Q: What surface does this minibinder cover on its target, ribosomal RNA small subunit methyltransferase G from a Gammaproteobacteria bacterium?

The target is: MSHSDKIELFKEETIKFNRKHNLISRKNTEKIIDEAIEEATALTKHLKQHKNILDIGTGSGLPGIPLAIFNENKNVYLSEKNNKKNYHLKKTIKLLEIENATTIGSANKNTKINKKVDCVVTKAFASTKKTIDIANSFLEKPFTLMLLKGKLKTINKEIAEANISKENYEIIKIENEKEKHILKIQNE

The starting binder is: QLKPKPGMTEDEFEHYLIDQYFAGYPDGDDDTDFEEAANNPNIPTDEQVTEIEDEITALIDKYFN

Predicted structure:
């Protein structure tokens, strides 16, 4: 099955499951999925040096499942506390024959990931500060965070609240997307 | 005993089973802290969700394959 075929089947299964179980806002569901796939494409351009990626609060697998599809030589760990979303992830991984994705449910300091996570990704999960705090609670430094964010004004406010030194972050604009960015943080 | 009603499609049966297996668990969608959710015995572990997914697959196979 090609990457394109896997992406299309992922979209179909997620729309079907969402109809019954509300994984994503019912308004504009397909648009939200398409935007997240484009965000995963943008993230992939910045993952060359990373091998073990954790998607915290992956939801219906966005961006984690597209990332696993696009990056077959990397390990992608999918953390989601919602039981029906976690069920959907497991079913999706089996259906799409994804060999490089592993669900880990809700994560805490007792959670065992058998590889050293070197990059954390998120979409619509929590504030920047809260995301860093959660990641630090169970991951060993150093690791990079790549947070999918919207408007610059909000990003700058969150950087200030998290007290992140200017040498430790970079704001990357996602090309061809208004008001979409990757907030890249070196967490050393 | 969980089995499909006459005329029920595979997808309808799966959704029924999901509702039955998770009925006793909170969804984890609230403002619960990520670490607090992981320590809550009323929220299924990743291993328990795997077991539920395996059982639902087995029931689907029994009645539809």
């Amino acid at each position: 099955m090609s990457h394109s075929d896997k992406i299309e089947l992922f979209k179909e299964e997620t729309i079907k499951f969402n109809r019954k179980h509300n994984l994503i806002s019912r308004k504009n569901t397909e648009k939200i999925i398409d935007e997240a796939i484009e965000e995963a494409t943008a993230l992939t351009k910045h993952l060359k040096q990373h091998k073990n990626i954790l998607d915290i609060g992956t939801g219906s697998g966005l961006p984690g499942i597209p990332l696993a599809i696009f990056n077959e030589n990397k390990n992608v760990y999918l953390s989601e506390k919602n039981n029906k979303k976690n069920y959907h992830l497991k079913k999706t991984i089996k259906l799409l024959e994804i060999e490089n994705a592993t669900t880990i449910g809700s994560a805490n300091k007792n959670t065992k990931i058998n590889k050293k996570v070197d990059c954390v990704v998120t979409k619509a999960f929590a504030s920047t500060k809260k995301t860093i705090d959660i990641a630090n609670s169970f991951l060993e430094k150093p690791f990079t965070l790549m947070l999918l964010k919207g408007k610059l004004k909000t990003i700058n406010k969150e950087i200030a609240e998290a007290n992140i030194s200017k040498e430790n972050y970079e704001i990357i604009k996602i090309e061809n997307e208004k008001e979409k960015h990757i907030l890249k943080i070196q967490n050393e | 005993q969980l089995k499909p009603k006459p005329g029920m499609t595979e997808d309808e049966f799966e959704h029924y089973l999901i509702d039955q297996y998770f009925a006793g668990y909170p969804d984890g969608d609230d403002d619960t802290d990520f670490e607090e959710a992981a320590n809550n015995p009323n929220i299924p572990t990743d291993e328990q969700v795997t077991e539920i997914e395996d059982e639902i697959t087995a029931l689907i196979d029994k009645y539809f394959n």

A: It covers a lysine-rich helical surface around the target's Tyr87, the neighboring stretch from Lys16 to His21, and loops near Lys81 and Ala107. All structures here are predicted, and every verdict on binding is computed from them rather than measured.

Q: What does changing the binder's proline 44 to leucine do?

A: It is predicted to improve binding and becomes the running best. Both loop residues rest against target Asn83, but Leu44 adds a backbone hydrogen bond, possibly because leucine has the amide hydrogen that proline lacks. Elsewhere, binder Asp33 gains a salt bridge to target Lys130, while some loop contacts disappear.

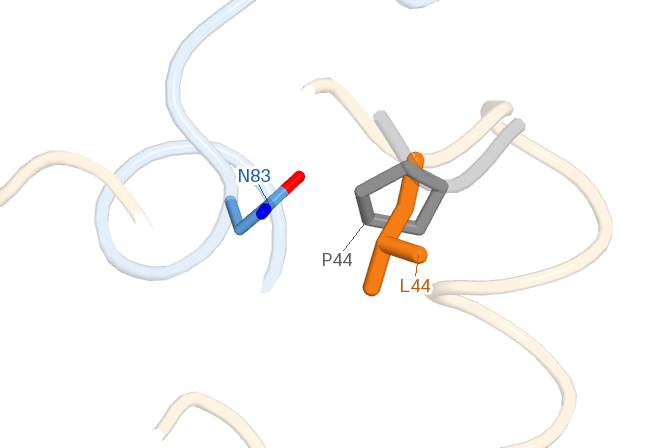
Proline 44 to leucine beside Asn83, with the old side chain gray, the new one orange and target residues blue. Dashes in these pictures mark polar contacts in a single prediction; the text follows the consensus of the predictions, so the two can differ.

Q: And aspartate 46 to glutamate, in helix 3?

A: That is computed to be unfavorable, so Asp46 stays. Glutamate keeps the hydrogen bonds to target Asn86 and Thr103 and the salt bridge to Lys90, and reaches the Gly105 backbone. However, binder Thr50 loses its hydrogen bond to Lys90, suggesting that the extra length disturbs this network.

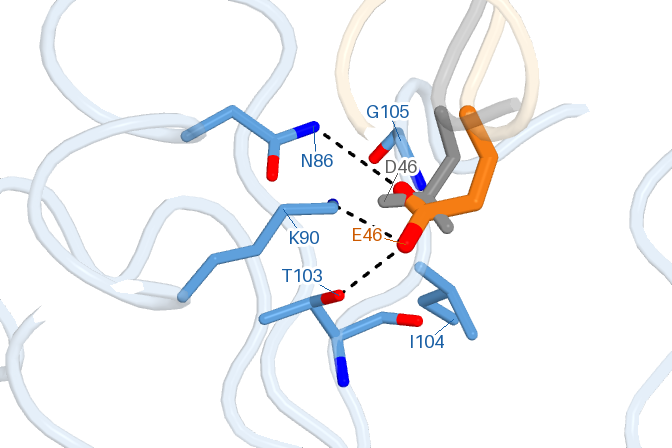
Aspartate 46 to glutamate, with target Asn86, Lys90, Thr103 and Gly105.

Q: What about phenylalanine 22 to tryptophan, in helix 1?

A: This mutant is predicted to impair binding. Either ring lies against target Asn83, Lys84 and Tyr87, but salt bridges to target Lys84 and Lys130 vanish. The larger ring may unsettle the surrounding fit.

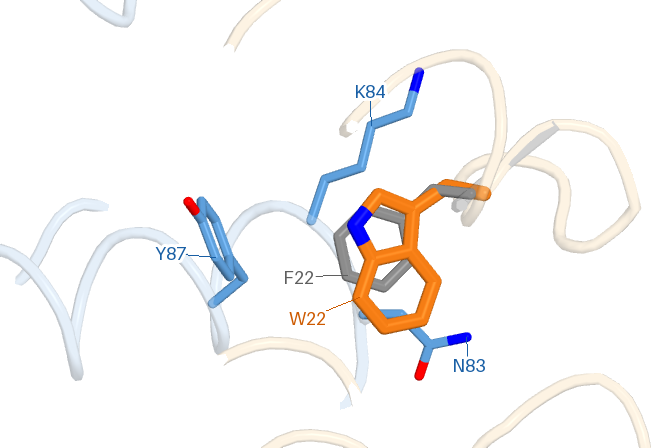
Phenylalanine 22 to tryptophan, with target Asn83, Lys84 and Tyr87.

Q: How do aspartate 30 to lysine and valine 49 to histidine fare together?

A: The pair is computed to be unfavorable. Loop position 30 only grazes the target either way. In helix 3, Val49 nestles against target Asn86, Tyr87 and Lys90; histidine adds hydrogen bonds, but the binder shifts and its Ile18 leaves target Phe17 and His21. Neither substitution can be blamed alone.

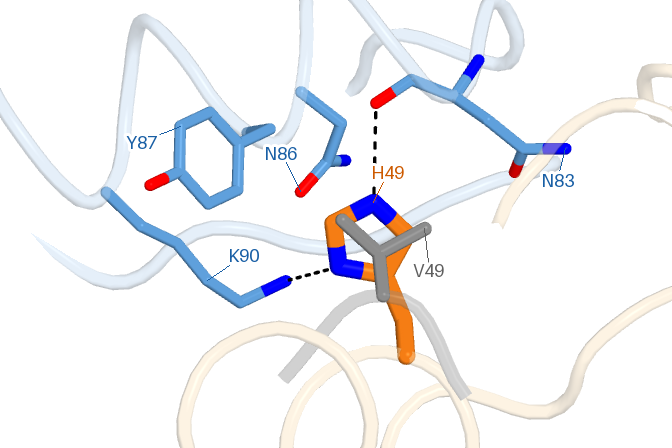
Valine 49 to histidine, with target Asn83, Asn86, Tyr87 and Lys90.

Q: And valine 49 to tryptophan?

A: It is predicted to impair binding severely. No reliable bound arrangement emerges, perhaps because the space valine fills beside target Tyr87 cannot hold so large a ring.

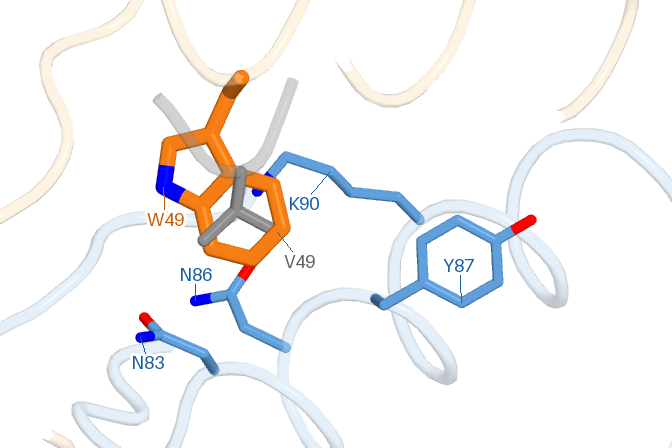
Valine 49 to tryptophan, with target Asn86, Tyr87 and Lys90.

Q: What of phenylalanine 34 to glutamine with aspartate 46 to tryptophan?

A: Together they are computed to be highly unfavorable, leaving the binder's placement uncertain. In the running best, Phe34 of helix 2 touches target Ser106, Ala107 and Phe125, while Asp46 holds its polar network. Losing either set of contacts could be responsible.

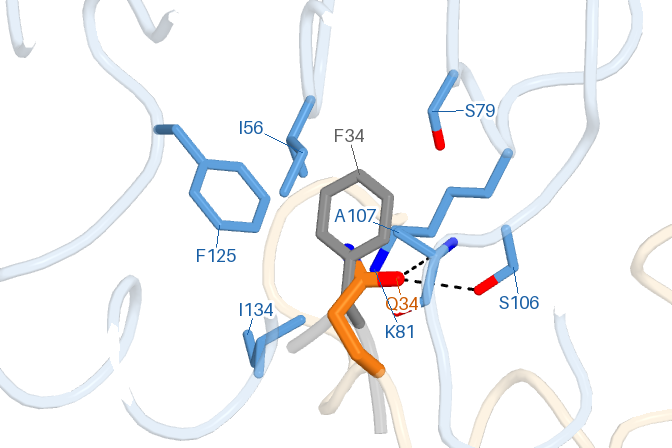
Phenylalanine 34 to glutamine, with target Ser106, Ala107 and Phe125.

Q: How about glutamate 53 to phenylalanine, in helix 3?

A: Binding is predicted to improve, and Phe53 joins Leu44 in the running best. Glutamate touches target Tyr87 and pairs with Lys94; the ring contacts both, plus Lys90 and Lys91. Lysines have long hydrocarbon stems, and covering them plausibly outweighs the lost salt bridges from binder Glu53 and Asp54.

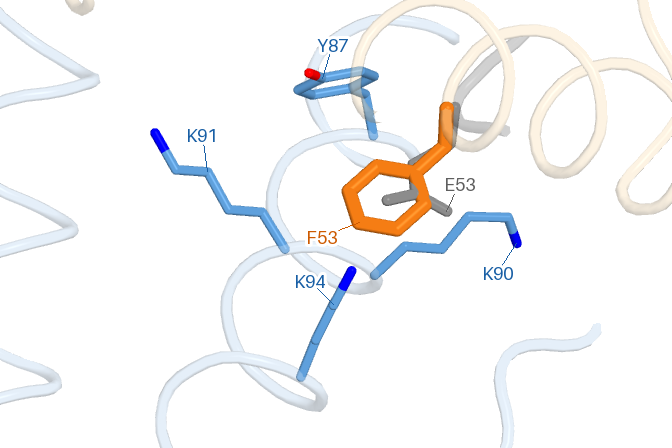
Glutamate 53 to phenylalanine, with target Tyr87, Lys90, Lys91 and Lys94.

Q: And isoleucine 56 to valine, further along that binder helix?

A: Predicted binding is essentially unchanged, so isoleucine stays. The shorter side chain still reaches target Tyr87.

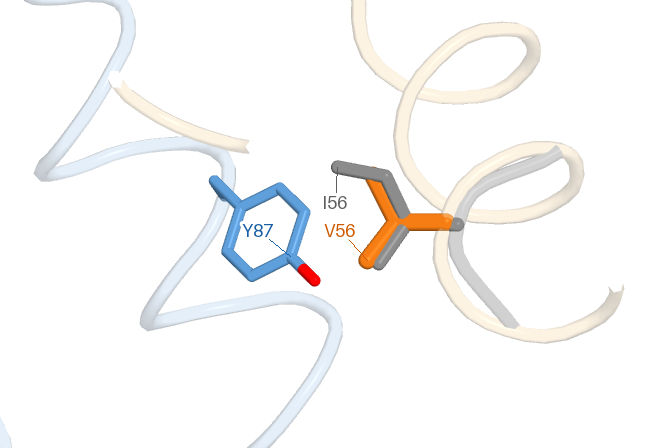
Isoleucine 56 to valine, with target Tyr87.

Q: What does glutamate 14 to tyrosine do in helix 1?

A: It is computed to be unfavorable. Tyrosine still touches target Tyr87 and Lys91, but loses glutamate's hydrogen bond to the former and salt bridge to the latter. Packing alone seems a poor replacement here.

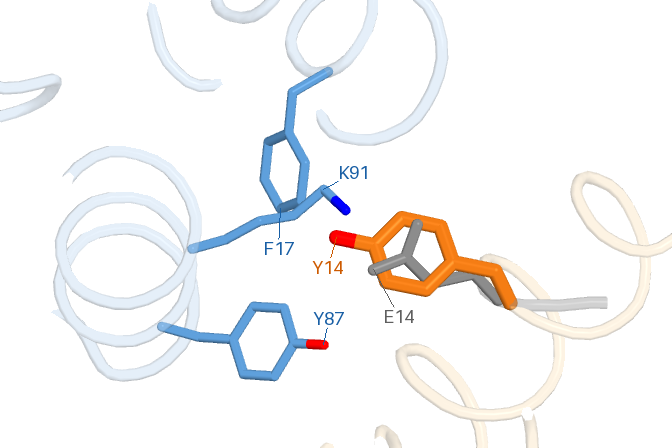
Glutamate 14 to tyrosine, with target Phe17, Tyr87 and Lys91.

Q: What about proline 26 to leucine plus aspartate 27 to alanine?

A: This loop mutant is predicted to impair binding. Leu26 gains a backbone hydrogen bond to target Asn83, which proline only brushes. Ala27 bonds to target Asn82 and Asn83 through its backbone, but aspartate's side-chain contacts are gone. That loss or a looser loop might explain the result.

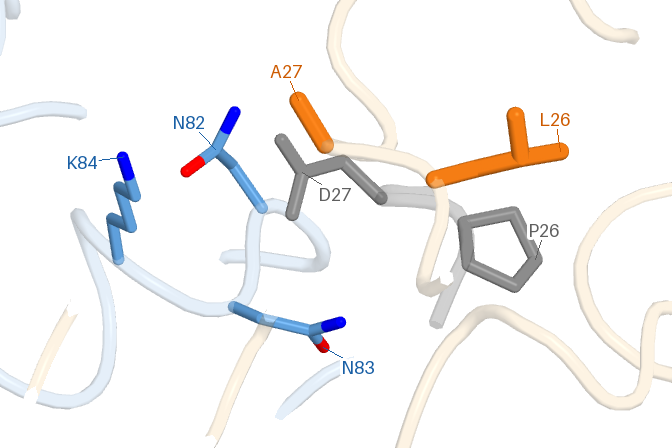
Proline 26 to leucine and aspartate 27 to alanine, with target Asn82, Asn83 and Lys84.

Q: And aspartate 27 to threonine?

A: It is computed to be neutral and is not kept. Thr27 holds target Asn82 only through its backbone, but binder Gly28 and Asp29 pick up contacts with target Lys81, Asn82 and Lys85, which may compensate.

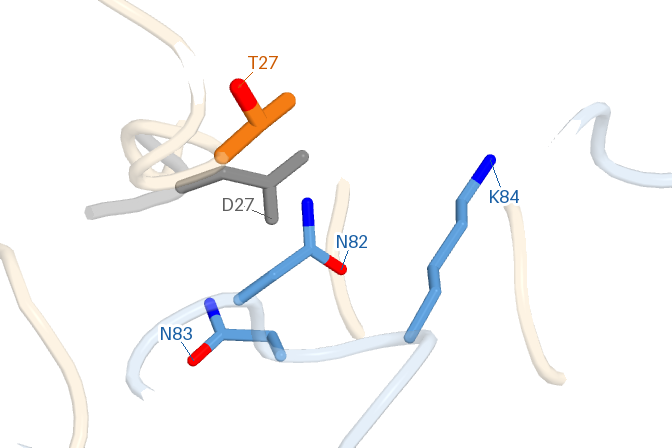
Aspartate 27 to threonine, with target Asn82, Asn83 and Lys84.

Q: How does phenylalanine 34 to tyrosine fare?

A: Predicted binding hardly moves. The ring stays against target Ala107 and Phe125, trading Lys81 and Ile134 for Ser106.

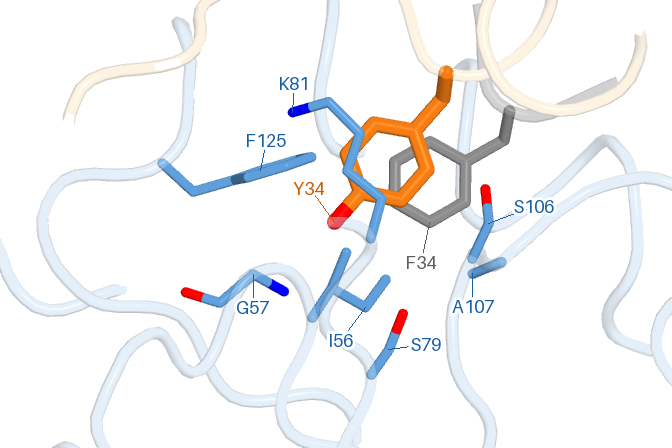
Phenylalanine 34 to tyrosine, with target Lys81, Ser106, Ala107 and Phe125.

Q: And phenylalanine 34 to aspartate?

A: This too is computed to be neutral, so Phe34 remains. Its packing gives way to a salt bridge with target Lys81, suggesting that a ring is optional here.

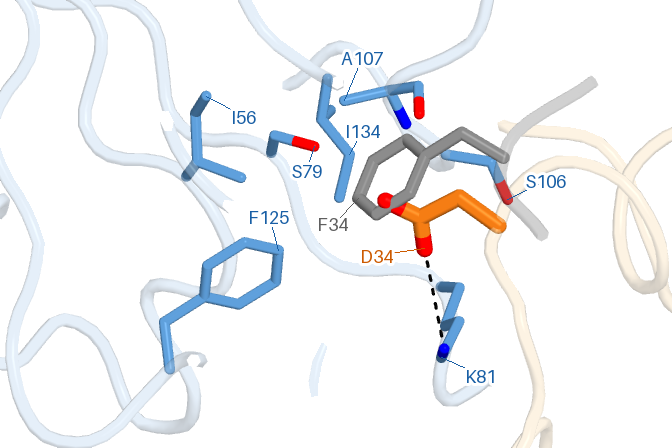
Phenylalanine 34 to aspartate, with target Lys81, Ala107, Phe125 and Ile134.

Q: What about histidine 15 to aspartate with threonine 57 to serine?

A: The pair is computed to be favorable, and both enter the running best. In helix 1, Asp15 keeps histidine's contact with target Lys20 and hydrogen bond to His21, but leaves Phe17. Position 57, in helix 3, skims target Lys94 either way. Negative charge may suit the nearby lysines, but the contacts show no clear cause, and neither substitution is isolated.

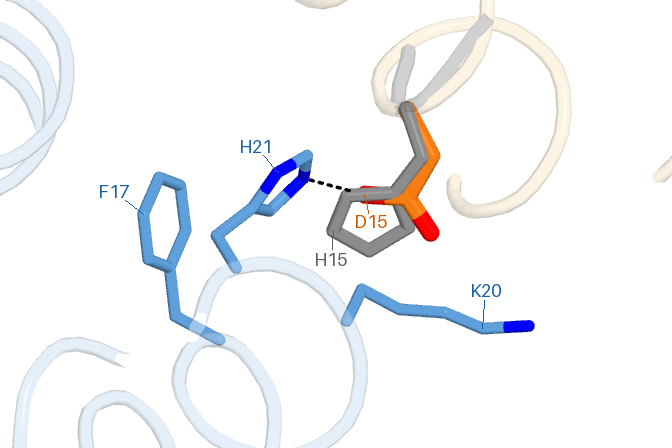
Histidine 15 to aspartate, with target Phe17, Lys20 and His21.

Q: And phenylalanine 34 to methionine with glutamate 35 to proline?

A: Binding is predicted to stay about level, and neither is kept. Met34 trades target Ala107, Asn108 and Ile134 for Lys130 and a backbone hydrogen bond to Lys81. Pro35 gives up a salt bridge to target Lys109 and settles against Phe125 and Ile134. The exchanges may balance.

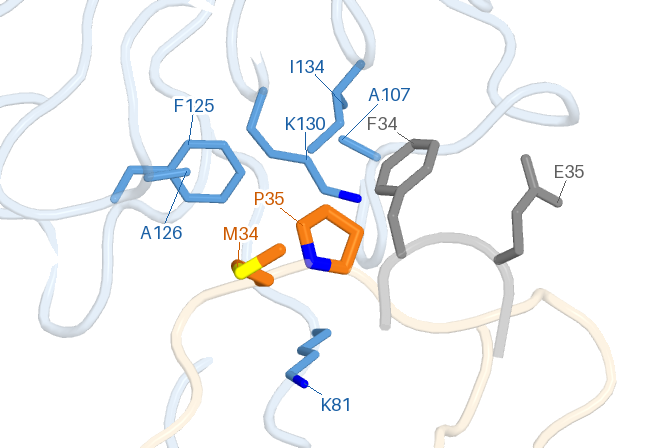
Phenylalanine 34 to methionine and glutamate 35 to proline, the old binder overlaid on the new pose, with target Lys81, Phe125, Lys130 and Ile134.

Q: What happens with glutamate 14 to lysine and isoleucine 43 to leucine?

A: They are predicted to impair binding greatly. Lys14 puts a positive charge beside target Lys91, glutamate's salt-bridge partner. Loop residue 43 loosens its contact with target Lys81, and binder Phe34 leaves target Ala107. Repulsion is a likely contributor, though its share is unknown.

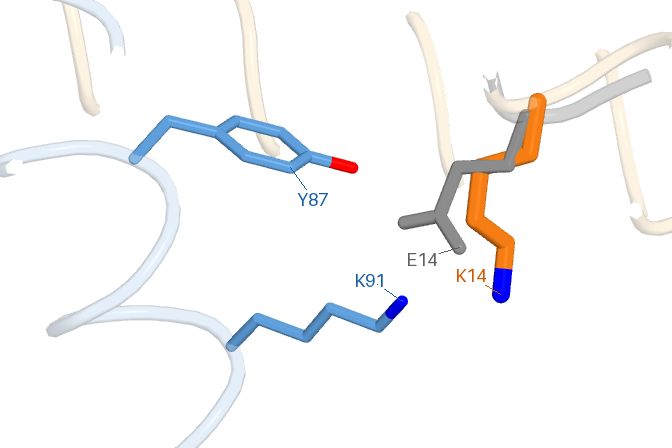
Glutamate 14 to lysine, with target Tyr87 and Lys91.

Q: How about phenylalanine 22 to isoleucine with alanine 37 to proline?

A: That mutant is computed to be unfavorable. Ile22 keeps target Asn83 and Tyr87 but misses Lys84, while Pro37 loses alanine's faint contacts. Other links to target Asn82 and Asn108 also go. Reduced packing or proline straining helix 2 could be responsible.

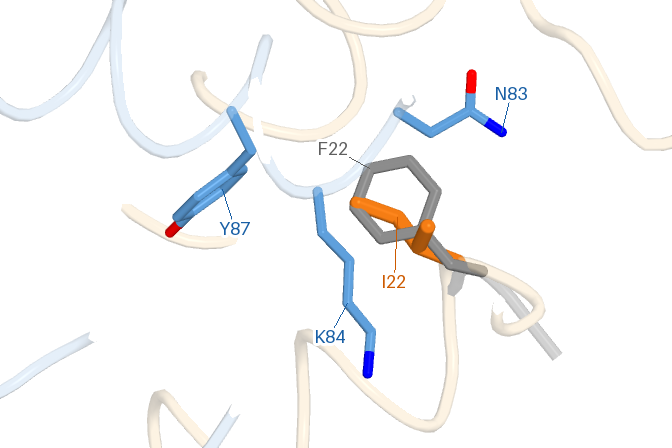
Phenylalanine 22 to isoleucine, with target Asn83, Lys84 and Tyr87.

Q: And the binder's isoleucine 56 to phenylalanine?

A: It is predicted to impair binding. Both side chains lean on target Tyr87, so the contacts leave this unexplained.

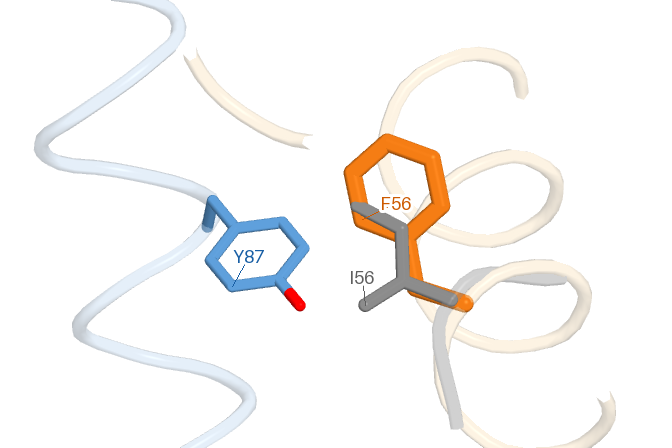
Isoleucine 56 to phenylalanine, with target Tyr87.

Q: Which design is best overall?

A: The one combining proline 44 to leucine, glutamate 53 to phenylalanine, histidine 15 to aspartate and threonine 57 to serine. It is predicted to bind far better than the start, with a confidently modelled interface.

Its sequence is: QLKPKPGMTEDEFEDYLIDQYFAGYPDGDDDTDFEEAANNPNILTDEQVTEIFDEISALIDKYFN

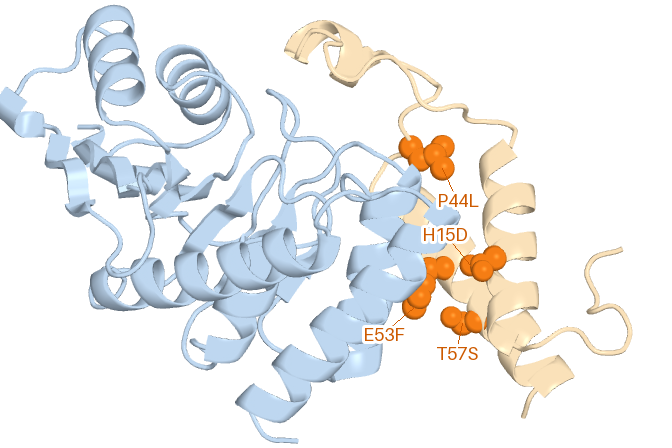
The final complex, with the target pale blue, the binder pale orange and substituted side chains as orange spheres.

Q: What does this target want from a binder?

A: The predictions favor a nonpolar cluster around target Tyr87, built from binder Ile18, Phe22, Val49, Phe53 and Ile56. Size appears to matter: phenylalanine at 22 and 53, a compact residue at 49, and isoleucine or valine at 56.

Around that cluster, they favor acids with well-placed partners: binder Glu14 facing target Tyr87 and Lys91, and binder Asp46 facing target Asn86, Lys90 and Thr103. Leucine suits binder position 44, where its backbone can bond to target Asn83. Binder Asp15 and Ser57 are supported only as a pair, and position 34 tolerates varied chemistry.

They argue against rings at binder positions 49 and 56, tryptophan at 22, a longer acid at 46, and removing or reversing the charge at 14.